The target is a phosphomevalonate kinase from Microvirga, possibly just one domain of it. The binding site combines the loop at its N terminus with a neighbouring helical surface rich in acidic residues.

Target sequence: MTTFKIKSFADLEACFDEITEERLQDTARLLSSKGATDEEIRAEIAIQRQQFDRVKAEATGTARRGGESLQ

The starting binder is a nanobody (VHH): QVQLQESGGGLVQAGGSLRLSCAASGGFSDIKVMAWFRQAPGKAREFAAGISKLGKMTDYEDSVKGRFTISRDNAKNTMYLQMNSLKPEDTAVYYCAAVRRNNYLSVDSEEAYDYWGKGTQVTVSS

Structure prediction before any mutation:
């Protein structure tokens, strides 16, 4: 996603959070349309959120270790 | 087909506040990015503020940053612009803009947006 200016690590994190929540909402809608129970949906969302959290930590950790300054 | 309707414009004294609304119909859940543009008399239309689908990403034109707040209520299919500490130079027609798909254009570019409202007049008197 490249439509908004990213000038800081906080902006980068907000960008990841936007993508993550949109994907989780899409997953929930898909599972609901296939008849999943609320409990099943919550369980799958929790799993996917953990995956996204790991990707976010790696991406933001790499940016900080590389010494890059976001302007 | 997405249709956008602005409201909330009017006449206000310098230092005052207004809240603009943009109601969307015909596919609001598919709208990825929304923005406010404004056109002052005799000037080109320029970006004021933009907001992502879930509101976690926002951008503002420098002259309004800290005074204007863009927000979005997806349950009501409506975007807002809270305009505080208004100045005479904020006088313009304010346009709501939207795009339904991801693209790689800048949020402040008119070309990023496929749908436009008719605009609402904001007049700030000194």
């Amino acid at each position: 996603m490249t439509t908004f200016k990213i000038k800081s690590f906080a902006d980068l994190e907000a960008c990841f959070d936007e993508i993550t929540e949109e994907r989780l909402q899409d997953t929930a809608r898909l599972l609901s349309s296939k008849g999943a129970t609320d409990e099943e949906i919550r369980a799958e969302i929790a799993i996917q959120r953990q995956q996204f959290d790991r990707v976010k930590a790696e991406a933001t950790g790499t940016a900080r270790r590389g010494g890059e300054s976001l302007q | 087909q997405v249709q956008l309707q602005e409201s909330g414009g009017g006449l206000v004294q310098a230092g005052g506040s207004l809240r603009l609304s943009c109601a969307a119909s015909g596919g609001f859940s598919d709208i990825k990015v929304m923005a406010w543009f404004r056109q002052a008399p005799g000037k080109a239309r320029e970006f004021a503020a933009g907001i992502s689908k879930l509101g976690k990403m926002t951008d503002y034109e420098d002259s309004v940053k800290g005074r204007f707040t863009i927000s979005r209520d997806n349950a009501k299919n409506t975007m807002y612009l809270q305009m505080n500490s208004l100045k005479p130079e904020d006088t313009a027609v304010y346009y709501c803009a939207a795009v339904r798909r991801n693209n790689y254009l800048s949020v402040d570019s008119e070309e990023a947006y496929d749908y436009w409202g008719k605009g609402t007049q904001v007049t700030v008197s000194s």

Residues are numbered sequentially along each chain, not by an antibody scheme. All structures and effects on binding here are computed predictions, not measurements.

At the start, the binder's CDR2 loop lies against the target's helical surface around Glu18, and all three CDRs meet the target's Phe4. Each design is made from the best one so far, called the baseline, and compared with it.

What happens when V33S puts a small polar side chain into CDR1?

The design comes out ahead in the prediction. Val33 rested against the target's Phe4, whereas Ser33 lies against its Thr2 and hydrogen-bonds to it. The binder's Asn102 also gains a bond to the backbone of target Met1, while its Val107 loses packing with Thr3. Either the hydroxyl or simply the smaller size could suit the target's loop. V33S is carried forward.

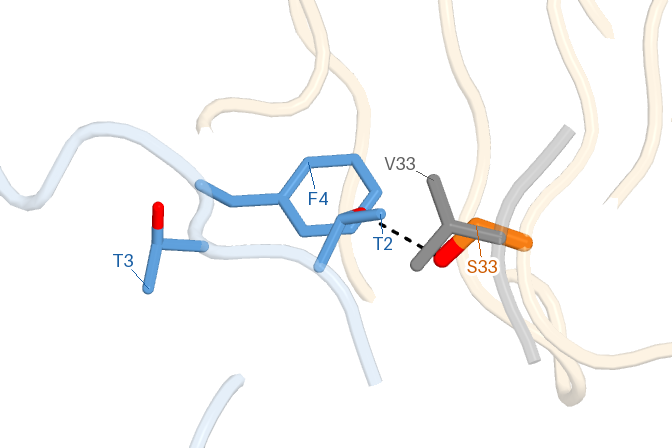
V33S beside target Thr2, Thr3 and Phe4, with the old side chain gray, the new one orange and the target's residues blue. Dashes in these pictures mark polar contacts in a single prediction; the discussion ignores those that don't recur across predictions.

How does V107D, which places an acid in CDR3, fare?

It is predicted to weaken binding greatly. Val107 paired its backbone with that of target Thr3 and leaned on Phe4. With aspartate, the model finds no reliable placement for the binder, so there are no new contacts to read. A plausible cause is the cost of stripping water from a carboxylate beside an aromatic ring. Valine stays.

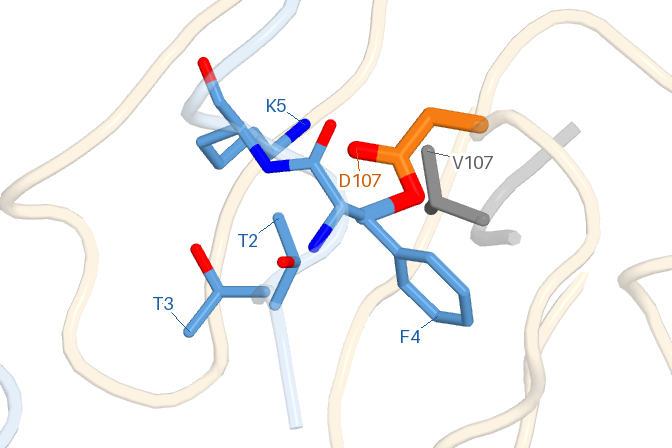
V107D with target Thr2, Thr3, Phe4 and Lys5.

What follows from combining G50N and S52Y in CDR2 with N103S in CDR3?

This design falls far behind in the prediction and is dropped. In the baseline, Ser52 fits against target Phe4 and Glu18 and hydrogen-bonds to the latter, Gly50 grazes Phe4, and Asn103 grazes Met1 and Thr2. The variant cannot be positioned with confidence. Tyrosine may be too bulky for serine's place, but the three substitutions cannot be judged separately here.

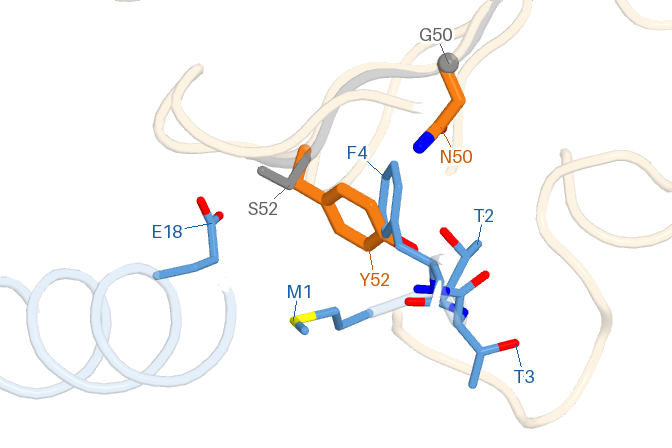
S52Y and G50N laid onto the earlier design's pose, with target Met1 through Phe4 and Glu18.

What does exchanging lysine for histidine in CDR2, K53H, do?

The modelled interaction gets weaker. Lys53 packed against target Glu22 and formed a salt bridge with it, though it also lay near the positive Arg29. His53 keeps the backbone hydrogen bond to Glu18 but offers Glu22 only a hydrogen bond. The charge pair seems to be worth more than relief from Arg29 and a new bond from the binder's Ser33 to the Thr2 backbone. Lysine is retained.

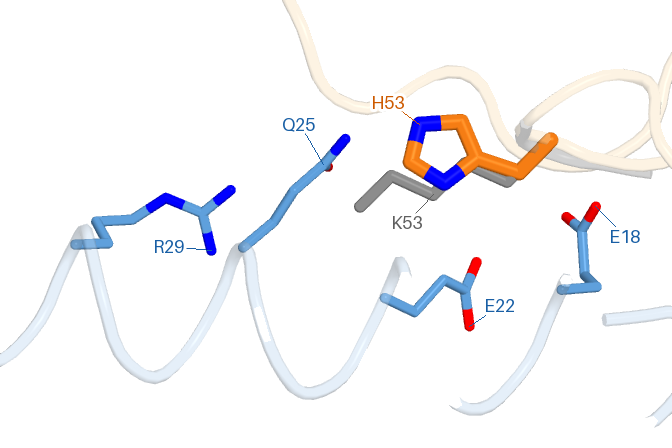
K53H among target Glu18, Glu22, Gln25 and Arg29.

And if histidine goes one position along, as L54H?

By the model, this design is more likely to bind. Leu54 lay against target Glu18, Glu21 and Glu22, with a backbone hydrogen bond to Glu18. His54 keeps all this, reaches Gln25, and hydrogen-bonds to both the side chain and backbone of Glu22. A ring that can pack and donate hydrogen bonds plausibly suits this acidic patch.

Elsewhere in the binder, Lys53 gains a bond to Gln25, Met57 reaches Glu18 and Arg101 pairs backbones with Met1, while Lys32 loses its salt bridge to Glu22. L54H joins the baseline.

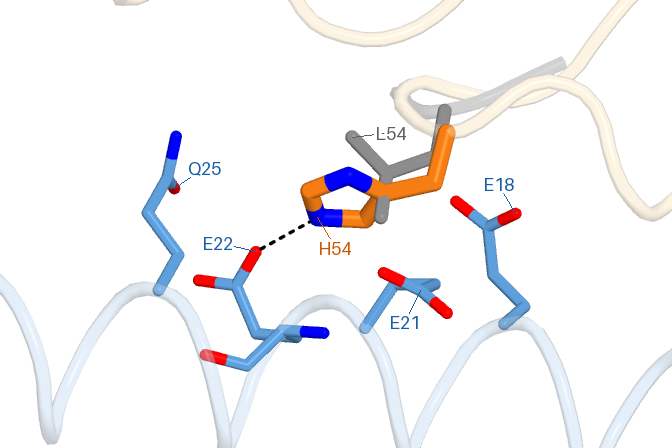
L54H against target Glu18, Glu21, Glu22 and Gln25.

What is the effect of removing a methyl group from CDR2 with T58S?

The prediction is essentially unchanged. Threonine and serine both only brush the target's Phe4, so the methyl appears to contribute little to the interface. The baseline keeps Thr58.

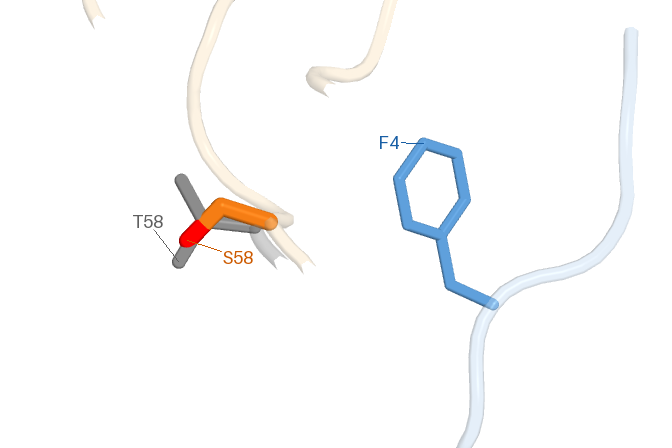
T58S near target Phe4.

How does the design respond when S106G removes a CDR3 side chain?

It is level with the baseline by the score. Either residue makes only glancing contact with target Thr2 and Thr3. The binder's Lys32 now touches Met1 and its Tyr113 touches Thr2, but these additions bring no net predicted benefit. Ser106 remains.

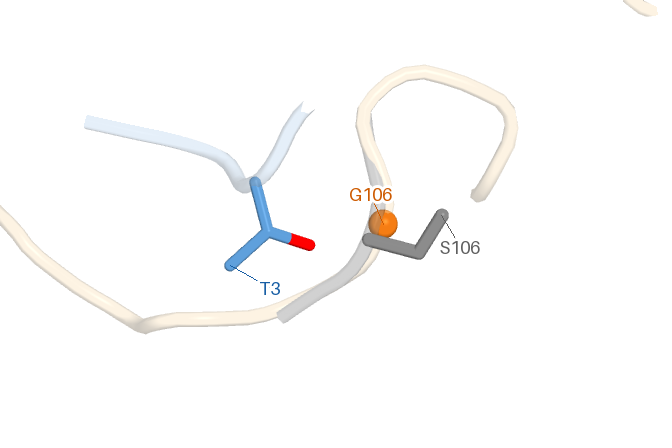
S106G near target Thr3.

What about a long, positive side chain in CDR3, through N102R?

The modelled interaction is about as strong as before. Asn102 hydrogen-bonded to the backbone of target Met1, which Arg102 hardly reaches. That bond to the tip of the chain therefore looks dispensable. The substitution is not adopted.

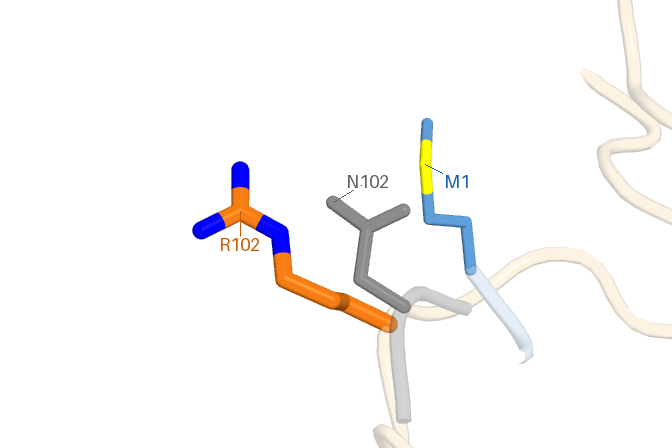
N102R beside target Met1.

Where do Y104D, V107A and A112N, made together in CDR3, leave the design?

It is superior by the score, and all three enter the baseline. Ala107 preserves valine's backbone pairing with target Thr3 and its contact with Phe4. Asn112 hydrogen-bonds to Thr2, which alanine only skimmed, while Asp104 stays at the fringe as tyrosine did. The binder's Ser33 gains contact with Phe4, and its Arg101 and Asn102 lose their bonds to Met1.

A smaller nonpolar residue at 107 and a polar partner for Thr2 may seat the target's loop better, but no single substitution can be credited.

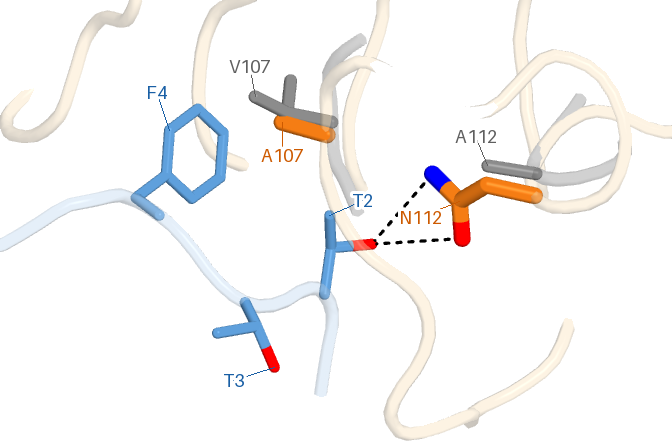
V107A and A112N with target Thr2, Thr3 and Phe4.

On this baseline, what comes of restoring leucine in CDR2 with H54L?

The reversal is predicted to weaken binding. Leucine covers the same target residues as histidine but loses the hydrogen bonds to Glu22. The binder's Lys53 also lets go of Gln25, and the return of the salt bridge from Lys32 to Glu22 does not compensate. This supports the inference that histidine's advantage lies in its polar contacts. His54 stays.

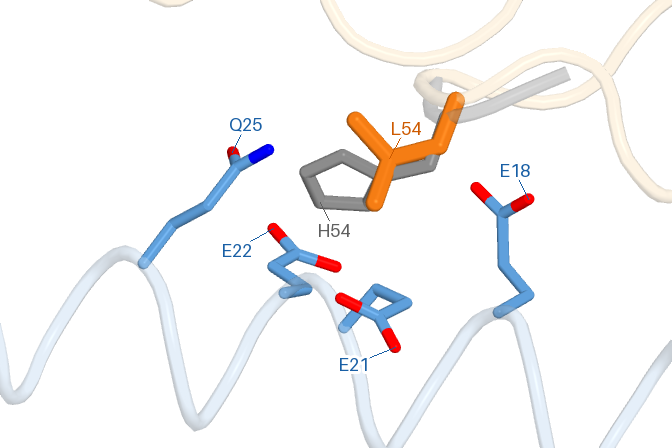
H54L against target Glu18, Glu21, Glu22 and Gln25.

How does the CDR2 substitution G50N do on its own?

It comes out behind in the prediction. Asn50 presses on target Phe4, which glycine scarcely met. The binder's Asp59 loses its contact with Phe4 and its bond to the Lys5 backbone, and Ser33 loses its bond to Thr2. New contacts do appear: Asp59 forms a salt bridge with target Lys7, and Asn103 and Asn112 add contacts with Thr2. Even so, a side chain here seems to disturb the fit around Phe4, and glycine is kept.

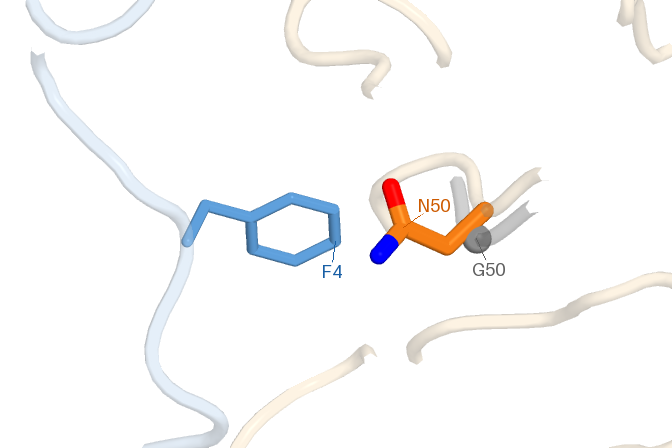
G50N beside target Phe4.

What happens when M57I brings a branched side chain into CDR2?

The design is less likely to bind, by the model. Ile57 touches the same target residues as methionine: Phe4, Ala14, Cys15 and Glu18. The losses lie elsewhere, as the binder's Ser33 leaves Phe4 and its Asp59 no longer packs against Lys5 or bonds to its backbone. Flexible methionine may fit between loop and helix in a way that stiffer isoleucine cannot. Met57 is retained.

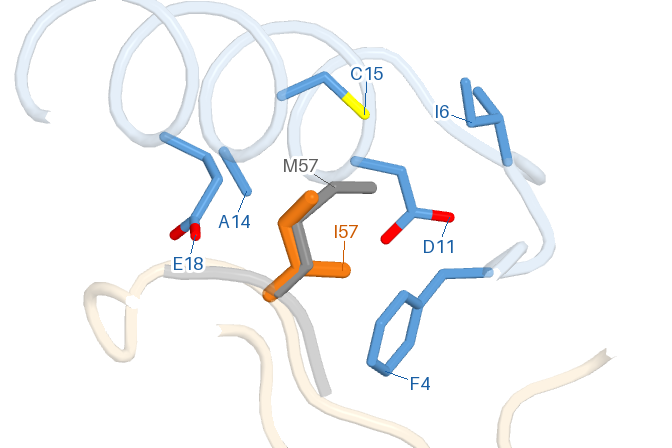
M57I among target Phe4, Ile6, Asp11, Ala14, Cys15 and Glu18.

What does S33A, which takes a hydroxyl out of CDR1, do?

Predicted binding holds roughly steady. Ala33 still rests on target Thr2, but without serine's hydrogen bond or its contact with Phe4, and the binder's Asn112 adds packing against Thr2. Since alanine does about as well here, the earlier gain over valine may owe more to small size than to the hydroxyl. The baseline keeps Ser33.

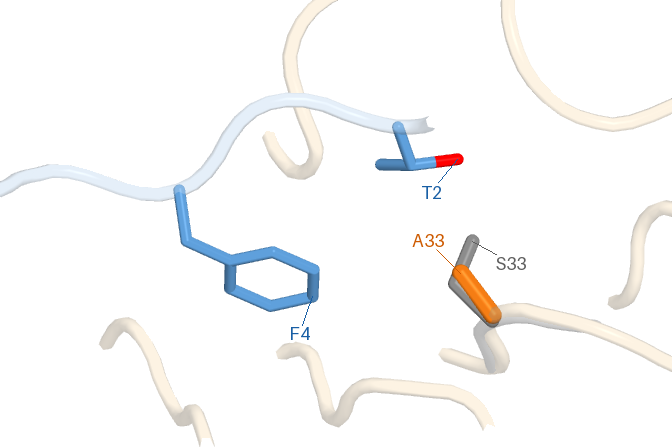
S33A with target Thr2 and Phe4.

How does a negative charge in CDR3, introduced by N102D, affect the result?

The two designs are about even in the prediction. In this baseline Asn102 has only marginal contact with target Met1, and the same is true of aspartate. Together with the arginine result, this suggests a peripheral position that tolerates either charge. Asn102 remains.

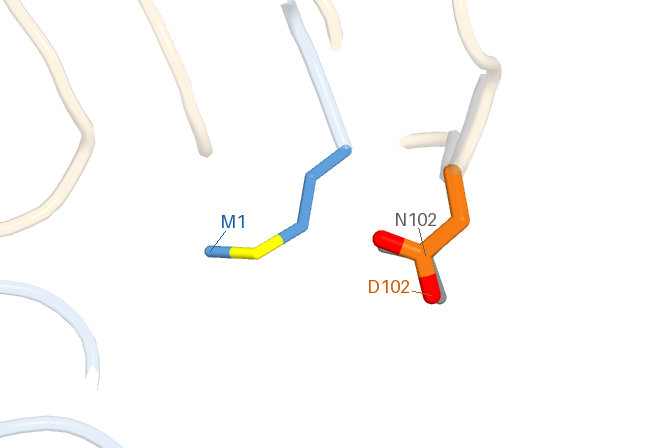
N102D beside target Met1.

And what of an aspartate in CDR2, through G50D?

The modelled interaction weakens, so Gly50 stays. Like asparagine, Asp50 moves into full contact with target Phe4, and the binder's Asp59 again loses packing, here against both Phe4 and Lys5. Because neutral and charged side chains both fall behind, crowding is a likelier explanation than charge alone.

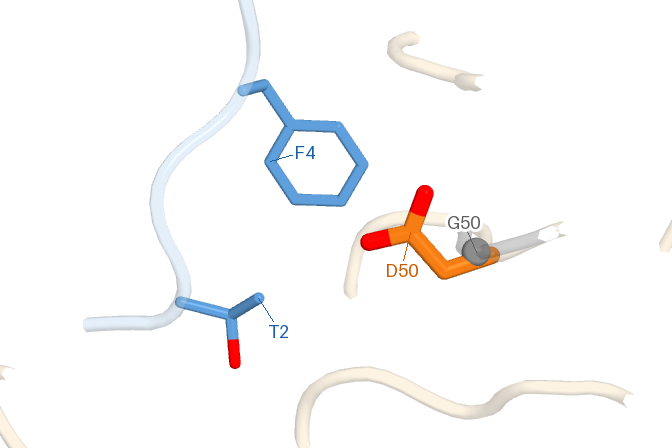
G50D with target Thr2 and Phe4.

What results from I51L and S52T in CDR2 together with S106A in CDR3?

The combination is inferior by the score and is set aside. Thr52 reproduces serine's contacts with target Phe4 and Glu18, while positions 51 and 106 remain marginal. However, the binder's Met57 loses Glu18, and its Asp59 loses both packing and a hydrogen bond at Lys5. CDR2 may shift a little, but the contacts do not reveal which substitution is responsible.

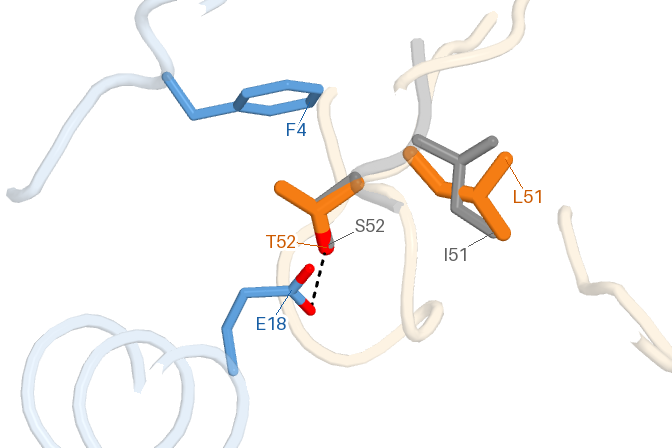
S52T and I51L with target Phe4 and Glu18.

The best design overall carries V33S, L54H, Y104D, V107A and A112N. It comes out far ahead of the start in the prediction, and its interface is modelled with confidence.

Its sequence is: QVQLQESGGGLVQAGGSLRLSCAASGGFSDIKSMAWFRQAPGKAREFAAGISKHGKMTDYEDSVKGRFTISRDNAKNTMYLQMNSLKPEDTAVYYCAAVRRNNDLSADSEENYDYWGKGTQVTVSS

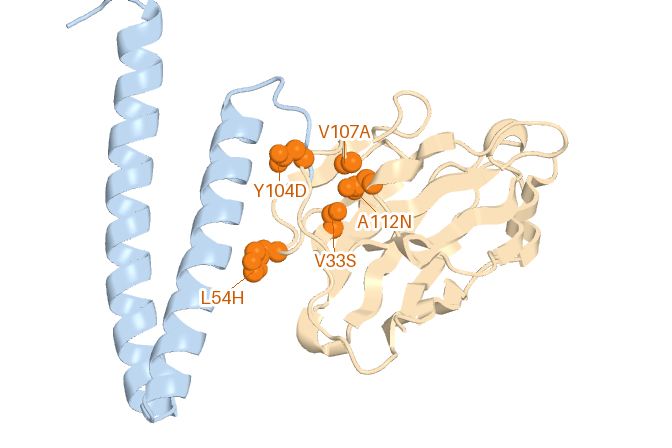
The whole final complex, with the target pale blue, the binder pale orange and the side chains that differ from the start as orange spheres.

On this target's acidic helical surface, the predictions favor a binder whose CDR2 supplies hydrogen bonds and positive charge. Ser52 bonds to target Glu18, as do the backbones of Lys53, His54 and Lys56. Target Glu22 is best met by a salt bridge from Lys53 and the polar ring of His54, so histidine at 53 and leucine at 54 are disfavored.

Around the target's Phe4, the predictions favor small or flexible binder residues: serine or alanine at 33, glycine at 50, methionine at 57 and a compact nonpolar side chain at 107. In the best design, the binder's Asn103, Leu105 and Ala107 pair backbones with the target's N-terminal loop, Asn112 bonds to Thr2, and Asp59 holds the Lys5 backbone. Binder positions 58, 102 and 106 tolerate the single substitutions tried.

By the model, the things to avoid are an acid at 107, added bulk at 50, isoleucine at 57 and possibly larger residues at 52, which are tested only in combination. Several designs that fall behind keep or add contacts at the substituted position while loosening Asp59 from the target's Lys5, so each substitution is best judged across the whole interface.